# A helical minibinder on a MOSC domain surface

The binder covered a loop-rich surface on a MOSC domain-containing protein from Chloroflexota. There, arginines, lysines and small polar residues lay among aromatic and aliphatic side chains, with a few strand residues completing the site. Nothing was measured at the bench: both the structures and the effects on binding were computed.

Target sequence: MPQIRSLAVNTGKQKEMKYEQKIKLIEHFGIEGDRFSKYNDSRQIMMVDGKLYDLHNLKKGVLRENILIDDLDINSLNEGQIISVNNSIQLKVTLVKDACASISYNDPDVIKKLQGNMYAFVTPLETGYISINDEIEIL

Starting binder, 84 residues: MDEELREILEDLKDLIEENDFTGVERKADSLRDHIRANARNRRIRRRLIREIERVMRELRRNGSMTPSSRRIFESLLRLLRSMD

The predicted pose of the binder on its target:
Amino acid sequence: MPQIRSLAVNTGKQKEMKYEQKIKLIEHFGIEGDRFSKYNDSRQIMMVDGKLYDLHNLKKGVLRENILIDDLDINSLNEGQIISVNNSIQLKVTLVKDACASISYNDPDVIKKLQGNMYAFVTPLETGYISINDEIEIL
Amino acid sequence: MDEELREILEDLKDLIEENDFTGVERKADSLRDHIRANARNRRIRRRLIREIERVMRELRRNGSMTPSSRRIFESLLRLLRSMD
């Protein structure tokens, strides 16, 4: 069952991601309090497949994701798809990006582990809250 | 519009200094998209070019410039110049 494993906010006030049980999404803007939230931007909220952490023993937060997801194949997502969280809040996939294509990574071991994997970015279609363990459904 | 582009550029600079590799890529791509949408005026593009060059000099001076961040800035400059 696809579900939220963890939620993190990049506040811009500290280096570490701030992990939360529950976060507020703002329609077409992103996560309240996150430095990447911005109207008319395709990279508001970053989702990552939890398998990347499990299979590769990655350190918590090393990929800097906002939403870590269990049991959802991120590689199968396409731009424009609608995702429902807890049968209430809808998210639209705005971009799917090859995680291994970036030369910005300073750790070659992380780059090698990301090979063949995608990141997904989403925008909230309405304002509301999401929480850890909320169920995810591709509509 | 001009203020929005400047804000994005400053955030990109901060992310580079923080060595937030994923954040740098997110913000750089965002800046590219916002340039295409909002930097239609030649005067705005020339100002942004000067600001990018200033940021690059500052990052070199404080030792934060990497080959990857240099390539990102060079790509942004090419985009801006191509819009003339």

Helix 2 of the binder supplied most of the starting interface, running from target S104 and Y105, past M46 and F36, to D41 and R43. Helix 1 lay against target R35, F36 and K38, and helix 4 touched target I103. Each variant was built on and compared with the best design so far, called the template.

## N19A, F21K and R71L

The mutant carrying N19A, F21K and R71L had greatly diminished predicted binding. In the template, loop residue N19 hydrogen-bonded to target N106, F21 in helix 2 rested against target S104 and Y105, and R71 in helix 4 grazed target I103. The variant could not be placed reliably on the target, so its contacts were unknown. All the changes fell along one edge of the site, and none could be blamed individually.

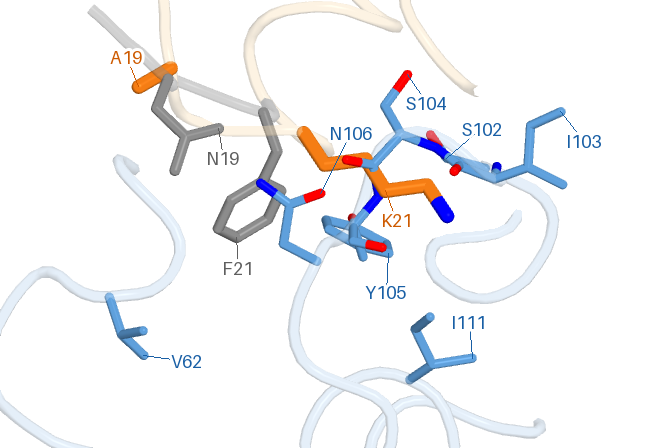
F21K and N19A laid onto the earlier design's pose near target S104, Y105 and N106, with old side chains gray, new ones orange and target residues blue. Dashes in these pictures mark polar contacts in a single prediction; some don't hold up in repeat predictions, and the text doesn't count them.

## D20E, F21K and R26L

For the D20E, F21K and R26L variant, predicted binding persisted essentially unchanged. In the binder's loop, E20 kept the aspartate's links to target N10 and R64 and added a salt bridge to target R35. K21 retained contact with target S104 but not Y105. In helix 2, L26 still lay against target F36 and F121, but lacked the arginine's hydrogen bonds to target N66 and the backbone of R43 and Q44.

Elsewhere, binder H34 gained a hydrogen bond, while D11, T22 and E25 lost contacts. Gains and losses may have cancelled, and lysine at position 21 was evidently tolerable in this setting. The template was kept.

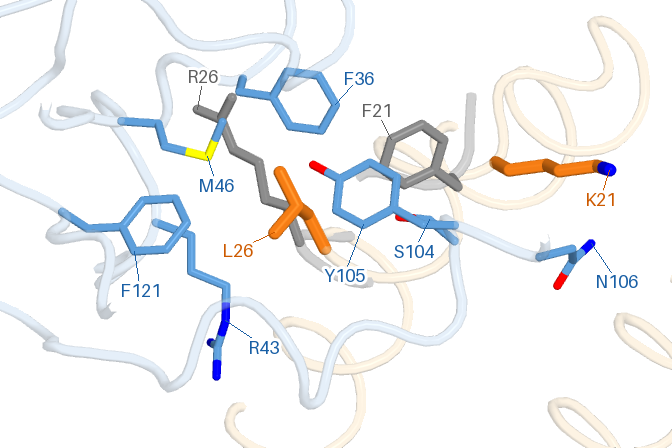
R26L and F21K with target F36, R43, F121, S104 and Y105.

## F21W, R26V and K27L

Versus the template, the F21W, R26V and K27L variant was predicted to bind far worse. No dependable complex emerged. These helix 2 positions had covered target Y105, F121 and F36. Valine is shorter than leucine or arginine and less suited to a helix, while tryptophan demands extra room, but these remained only possible explanations.

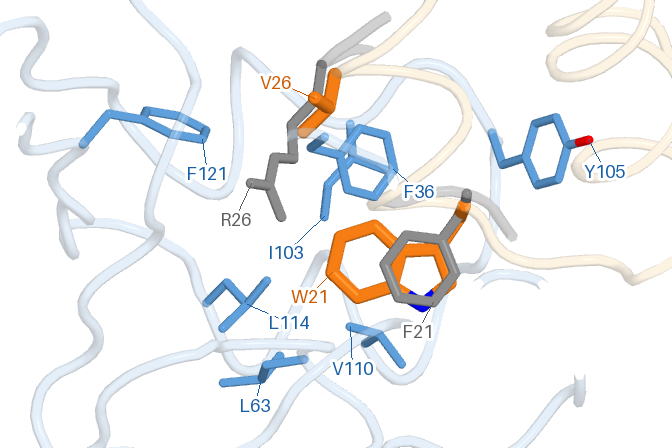
R26V and F21W with target F36, Y105 and F121.

## D20N, T22I and S30E

Once D20N, T22I and S30E were introduced, the modelled interaction weakened sharply. Neutral N20 lost the salt bridge to target R64 and the hydrogen bond to target N10. In helix 2, I22 gave up threonine's hydrogen bond to the target L63 backbone but packed against target M46, R64 and Y105. Binder S30 had hydrogen-bonded to target D41; E30 paired with target K38 instead, while bringing its negative charge close to D41.

Among other shifts, binder R26 lost its bond to target N66. The missing charge pair and the new repulsion were plausible costs, though neither was tested alone.

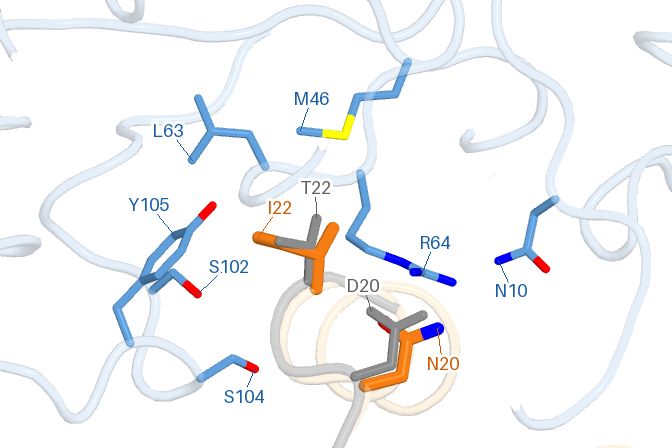
T22I and D20N with target N10, M46, L63, R64 and Y105.

## R71S

With R71S in the binder, predicted affinity held. The helix 4 arginine had only brushed target I103, and serine made no lasting contact. This peripheral side chain appeared to contribute little, and the template was unchanged.

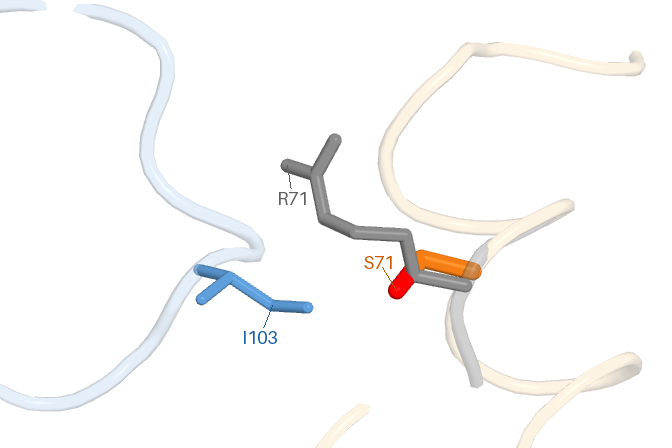
R71S beside target I103.

## L15D, H34D and S68M

The L15D, H34D and S68M mutant showed severely diminished binding in the prediction, with no trustworthy pose. In the template, L15 in helix 1 packed against target R35 and F36, H34 in helix 2 hydrogen-bonded to target D41, and S68 in helix 4 met target I103. A carboxylate would be a poor partner for either an aromatic face or another aspartate, although crowding by methionine could not be excluded.

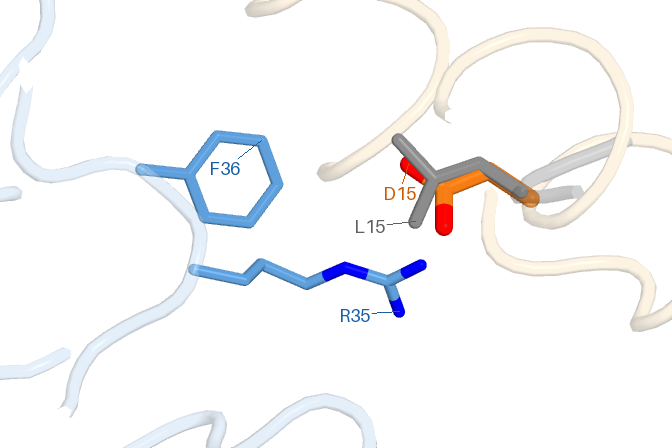
L15D laid onto the earlier design's pose, beside target R35 and F36.

## N19D

For the N19D variant, binding probably stayed much the same. The loop asparagine's hydrogen bond to target N106 disappeared, and aspartate found no steady partner. That bond therefore seemed dispensable, as exposed hydrogen bonds often are when water can substitute. The replacement was not retained.

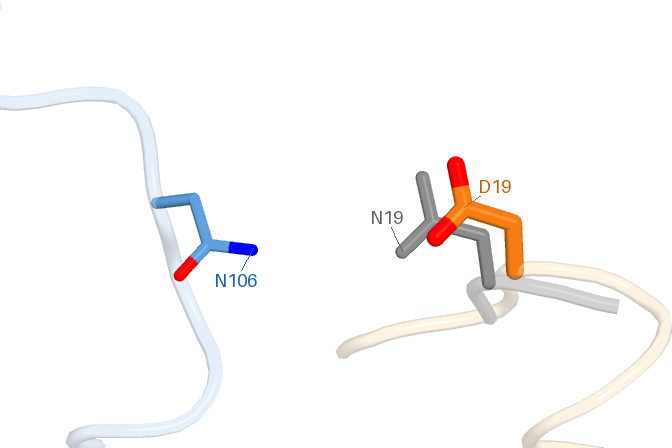
N19D beside target N106.

## K27M

Versus the template, K27M was predicted to bind better. Both lysine and methionine at this helix 2 position lay against target F36. Methionine offers similar reach without the charge, which probably suited an aromatic ring flanked by the target's positive R35 and K38. Binder F21 also gained contact with target N106, while binder D11 lost its salt bridge to target R35. This variant became the template.

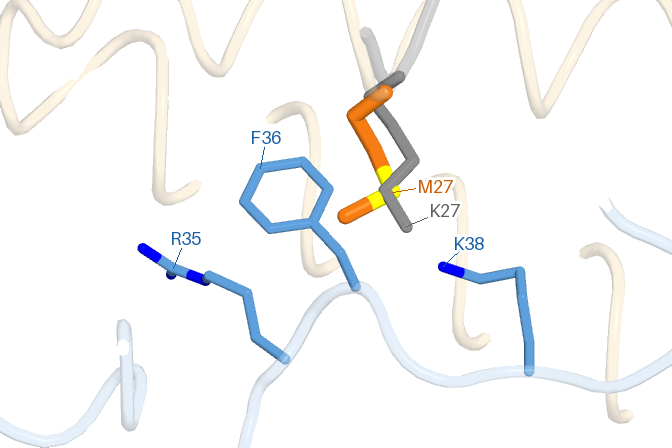
K27M with target R35, F36 and K38.

## R60E

Once R60E was introduced, the computed interaction persisted with little alteration. Neither side chain at this helix 3 position engaged the target steadily. A hydrogen bond appeared between the binder's F21 backbone and target S104, without evident benefit. The K27M template stayed in place.

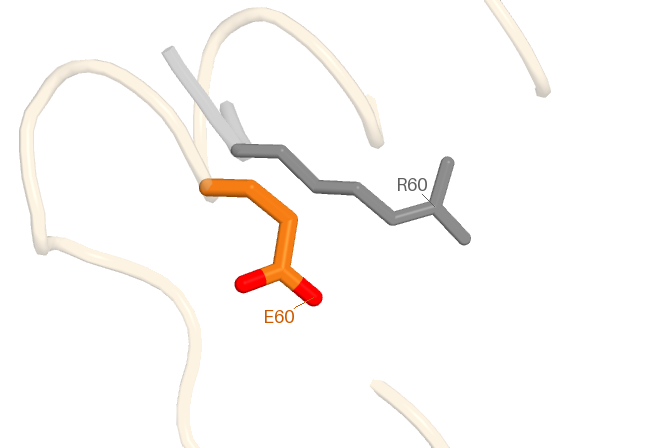
R60E, with no target residue close enough to be drawn.

## D29N

When D29N was put into the binder, expected affinity remained level. In helix 2, asparagine preserved the packing against target R43 but gave up the salt bridge to target K97. Binder E25 also paired with that lysine, perhaps making the aspartate's charge redundant. The template kept D29.

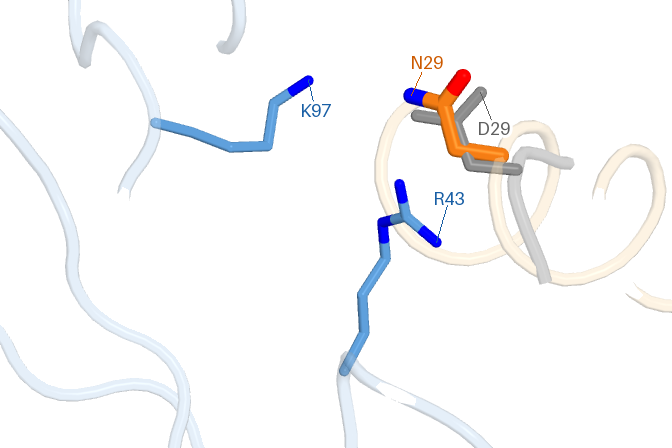
D29N with target R43 and K97.

## T22I, R32K and R60E

The mutant combining T22I, R32K and R60E had enhanced predicted binding. In this template, T22 packed against target M46 and R64; isoleucine kept both and added target L63, consistent with a hydrophobic side chain suiting that patch. Positions 32 in helix 2 and 60 in helix 3 had no steady target contact before or after, and binder D20 lost its hydrogen bond to target N10.

R60E alone had been neutral, but T22I and R32K were never separated, so the gain belonged to the combination. It also suggested that the earlier setback involving T22I owed more to D20N or S30E. All three replacements joined K27M in the new template.

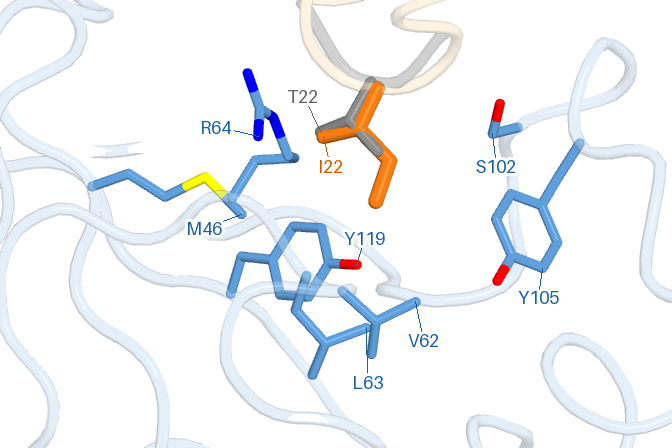
T22I with target M46, L63, R64 and Y105.

## F21H

For the F21H variant, predicted binding was essentially unchanged. Phenylalanine had rested on target Y105, whereas the smaller, more polar histidine met target I103 and N106. Binder D11 regained its salt bridge to target R35, and binder H34 contacted target K38. This edge of the site seemed to accept alternative packing, and the template kept F21.

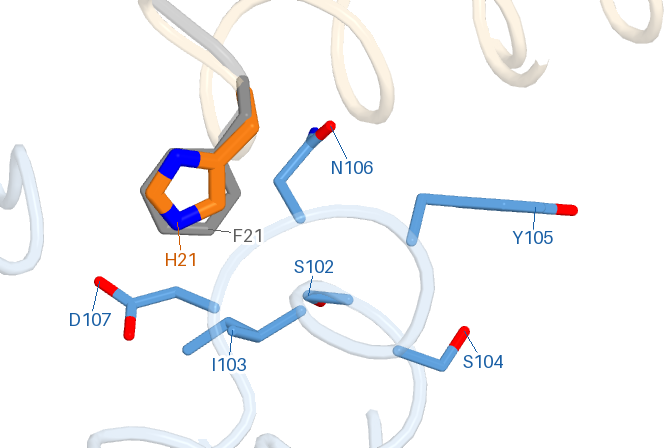
F21H with target I103, Y105 and N106.

## D20Y, R26E and S30Y

Versus the template, the D20Y, R26E and S30Y variant was expected to bind much worse. Its position on the target was unresolved. The changes removed the charge that paired with target R64, the arginine that hydrogen-bonded to target N66 and the nearby backbone, and the small serine facing target D41. Bulky tyrosines and a charge reversal could each have been disruptive, but their effects were inseparable.

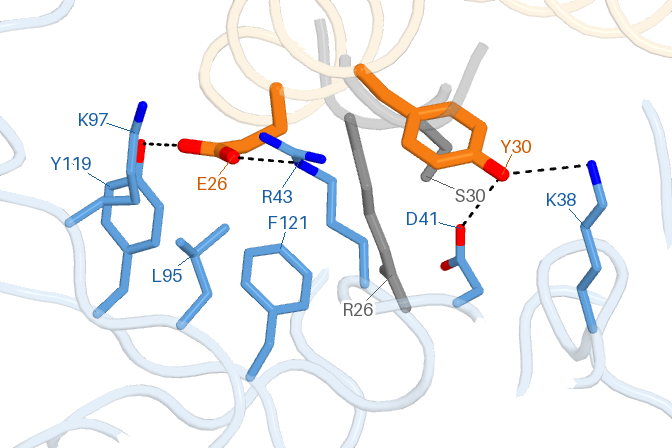
R26E and S30Y with target K38, D41, R43 and F121.

## D14Q

Once D14Q was introduced, the modelled interaction stayed about as strong. The helix 1 aspartate had scarcely reached target R35; the longer glutamine hydrogen-bonded to it, and binder D11 again formed a salt bridge there. Binder E18 already engaged this arginine, so further polar partners may have added little. D14Q was not carried forward.

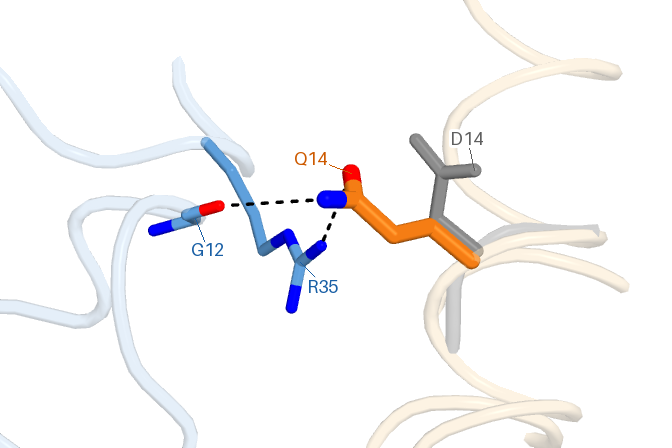
D14Q with target G12 and R35.

## E18D, E25L and M27A

With E18D, E25L and M27A in the binder, predicted affinity fell steeply. The shorter D18 in helix 1 lost the salt bridge to target R35. L25 packed against target S102 and Y105 but no longer engaged K97, and A27 hardly reached target F36. Binder D20 recovered its bond to target N10, evidently without compensating. Lost reach and lost charge pairing offered a likely explanation, though each replacement's share was unknown.

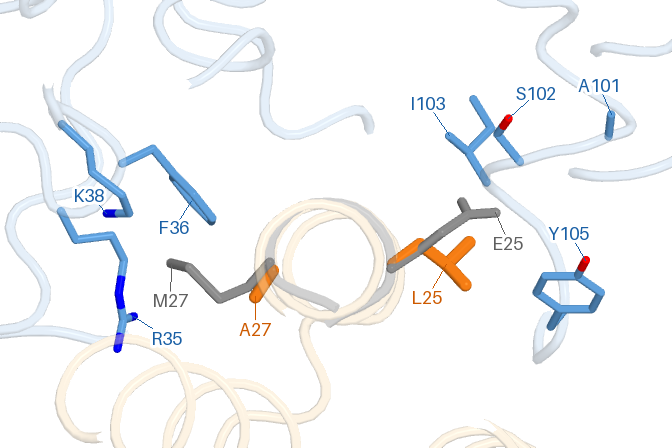
E25L and M27A with target R35, F36, S102 and Y105.

## E25Y

In the E25Y mutant, predicted binding was preserved. Tyrosine abandoned glutamate's salt bridge to target K97, kept contact with target S102 and added S104. The ring's packing may have offset the lost charge pair, so that salt bridge did not appear essential. The template retained E25.

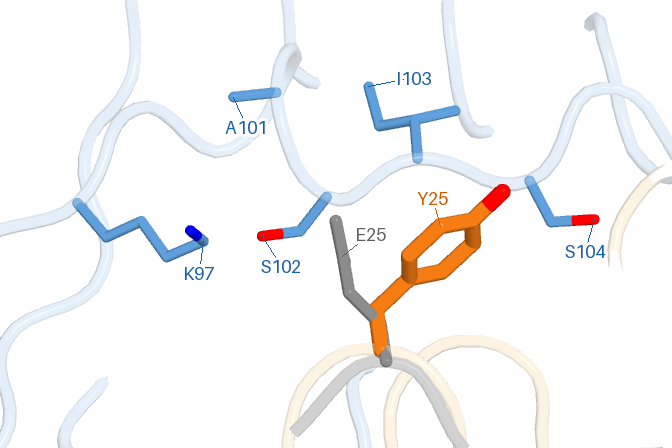
E25Y with target K97, S102 and S104.

## S68G

For the S68G variant, binding probably persisted at a similar level. The helix 4 serine had leaned on target S104, while glycine only skimmed target I103. This small contact seemed to matter little, and the replacement was not adopted.

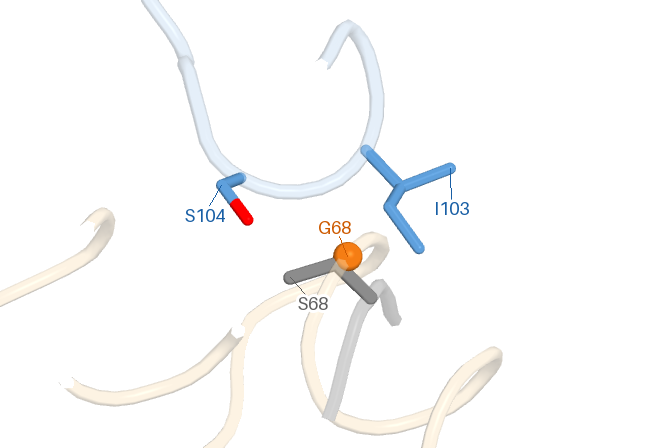
S68G with target I103 and S104.

## E4K

Versus the template, E4K was predicted to bind about equally well. Near the start of helix 1, glutamate had been at the fringe of target K38 and Y39, and lysine only grazed Y39. The position was probably too marginal for its charge to count, and the template stood.

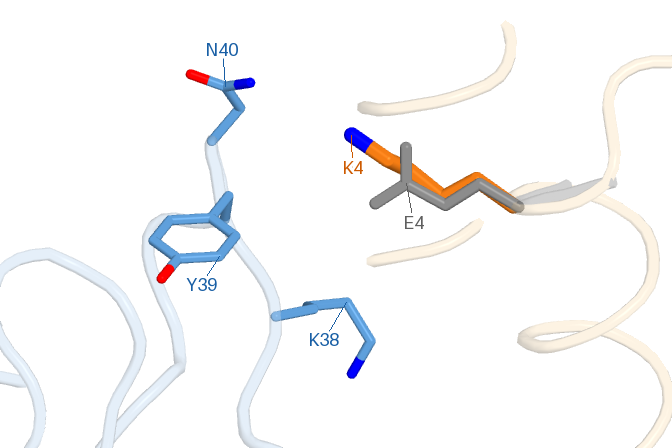
E4K with target K38, Y39 and N40.

## What this surface wanted from a binder

The best design carried T22I, K27M, R32K and R60E. It had a confidently modelled interface and was predicted to bind better than the starting binder.

Final sequence: MDEELREILEDLKDLIEENDFIGVERMADSLKDHIRANARNRRIRRRLIREIERVMRELERNGSMTPSSRRIFESLLRLLRSMD

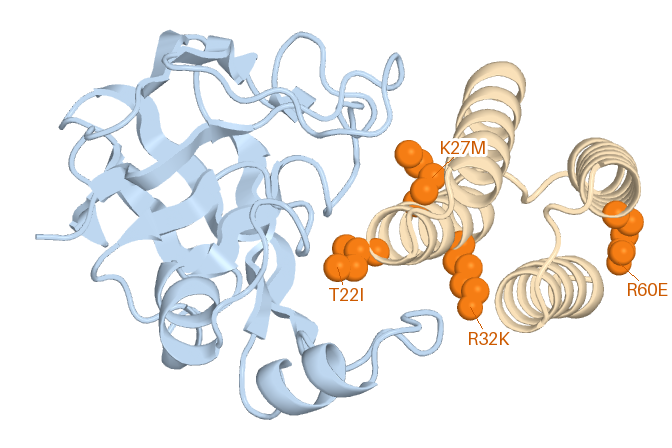
The final complex, with the target pale blue, the binder pale orange and side chains that differ from the start as orange spheres.

The predictions favored hydrophobic cover for the target's nonpolar patches. The clearest case was methionine at binder position 27, which shared target F36 with binder L15. Isoleucine at position 22, against target M46, L63 and R64, was supported as part of a combination. Position 26 appeared to need enough reach to meet target F36 and F121: arginine served, and leucine was tolerated alongside other changes.

Around this core, the favored designs kept an acidic residue at binder position 20 for target R64, glutamate at 18 for target R35, and serine at 30 and histidine at 34 for target D41. These preferences were less certain, because the unfavorable changes came in groups. On the same evidence, the predictions argued against acids facing target D41 or F36, bulky rings at binder positions 20 and 30, and shortened side chains at 18 and 27.

Binder positions 4, 14, 19, 21, 25, 29, 60, 68 and 71 each accepted a single replacement with little predicted effect. Adding or removing an individual polar contact there mattered less in the models than the choice of side chain against target F36.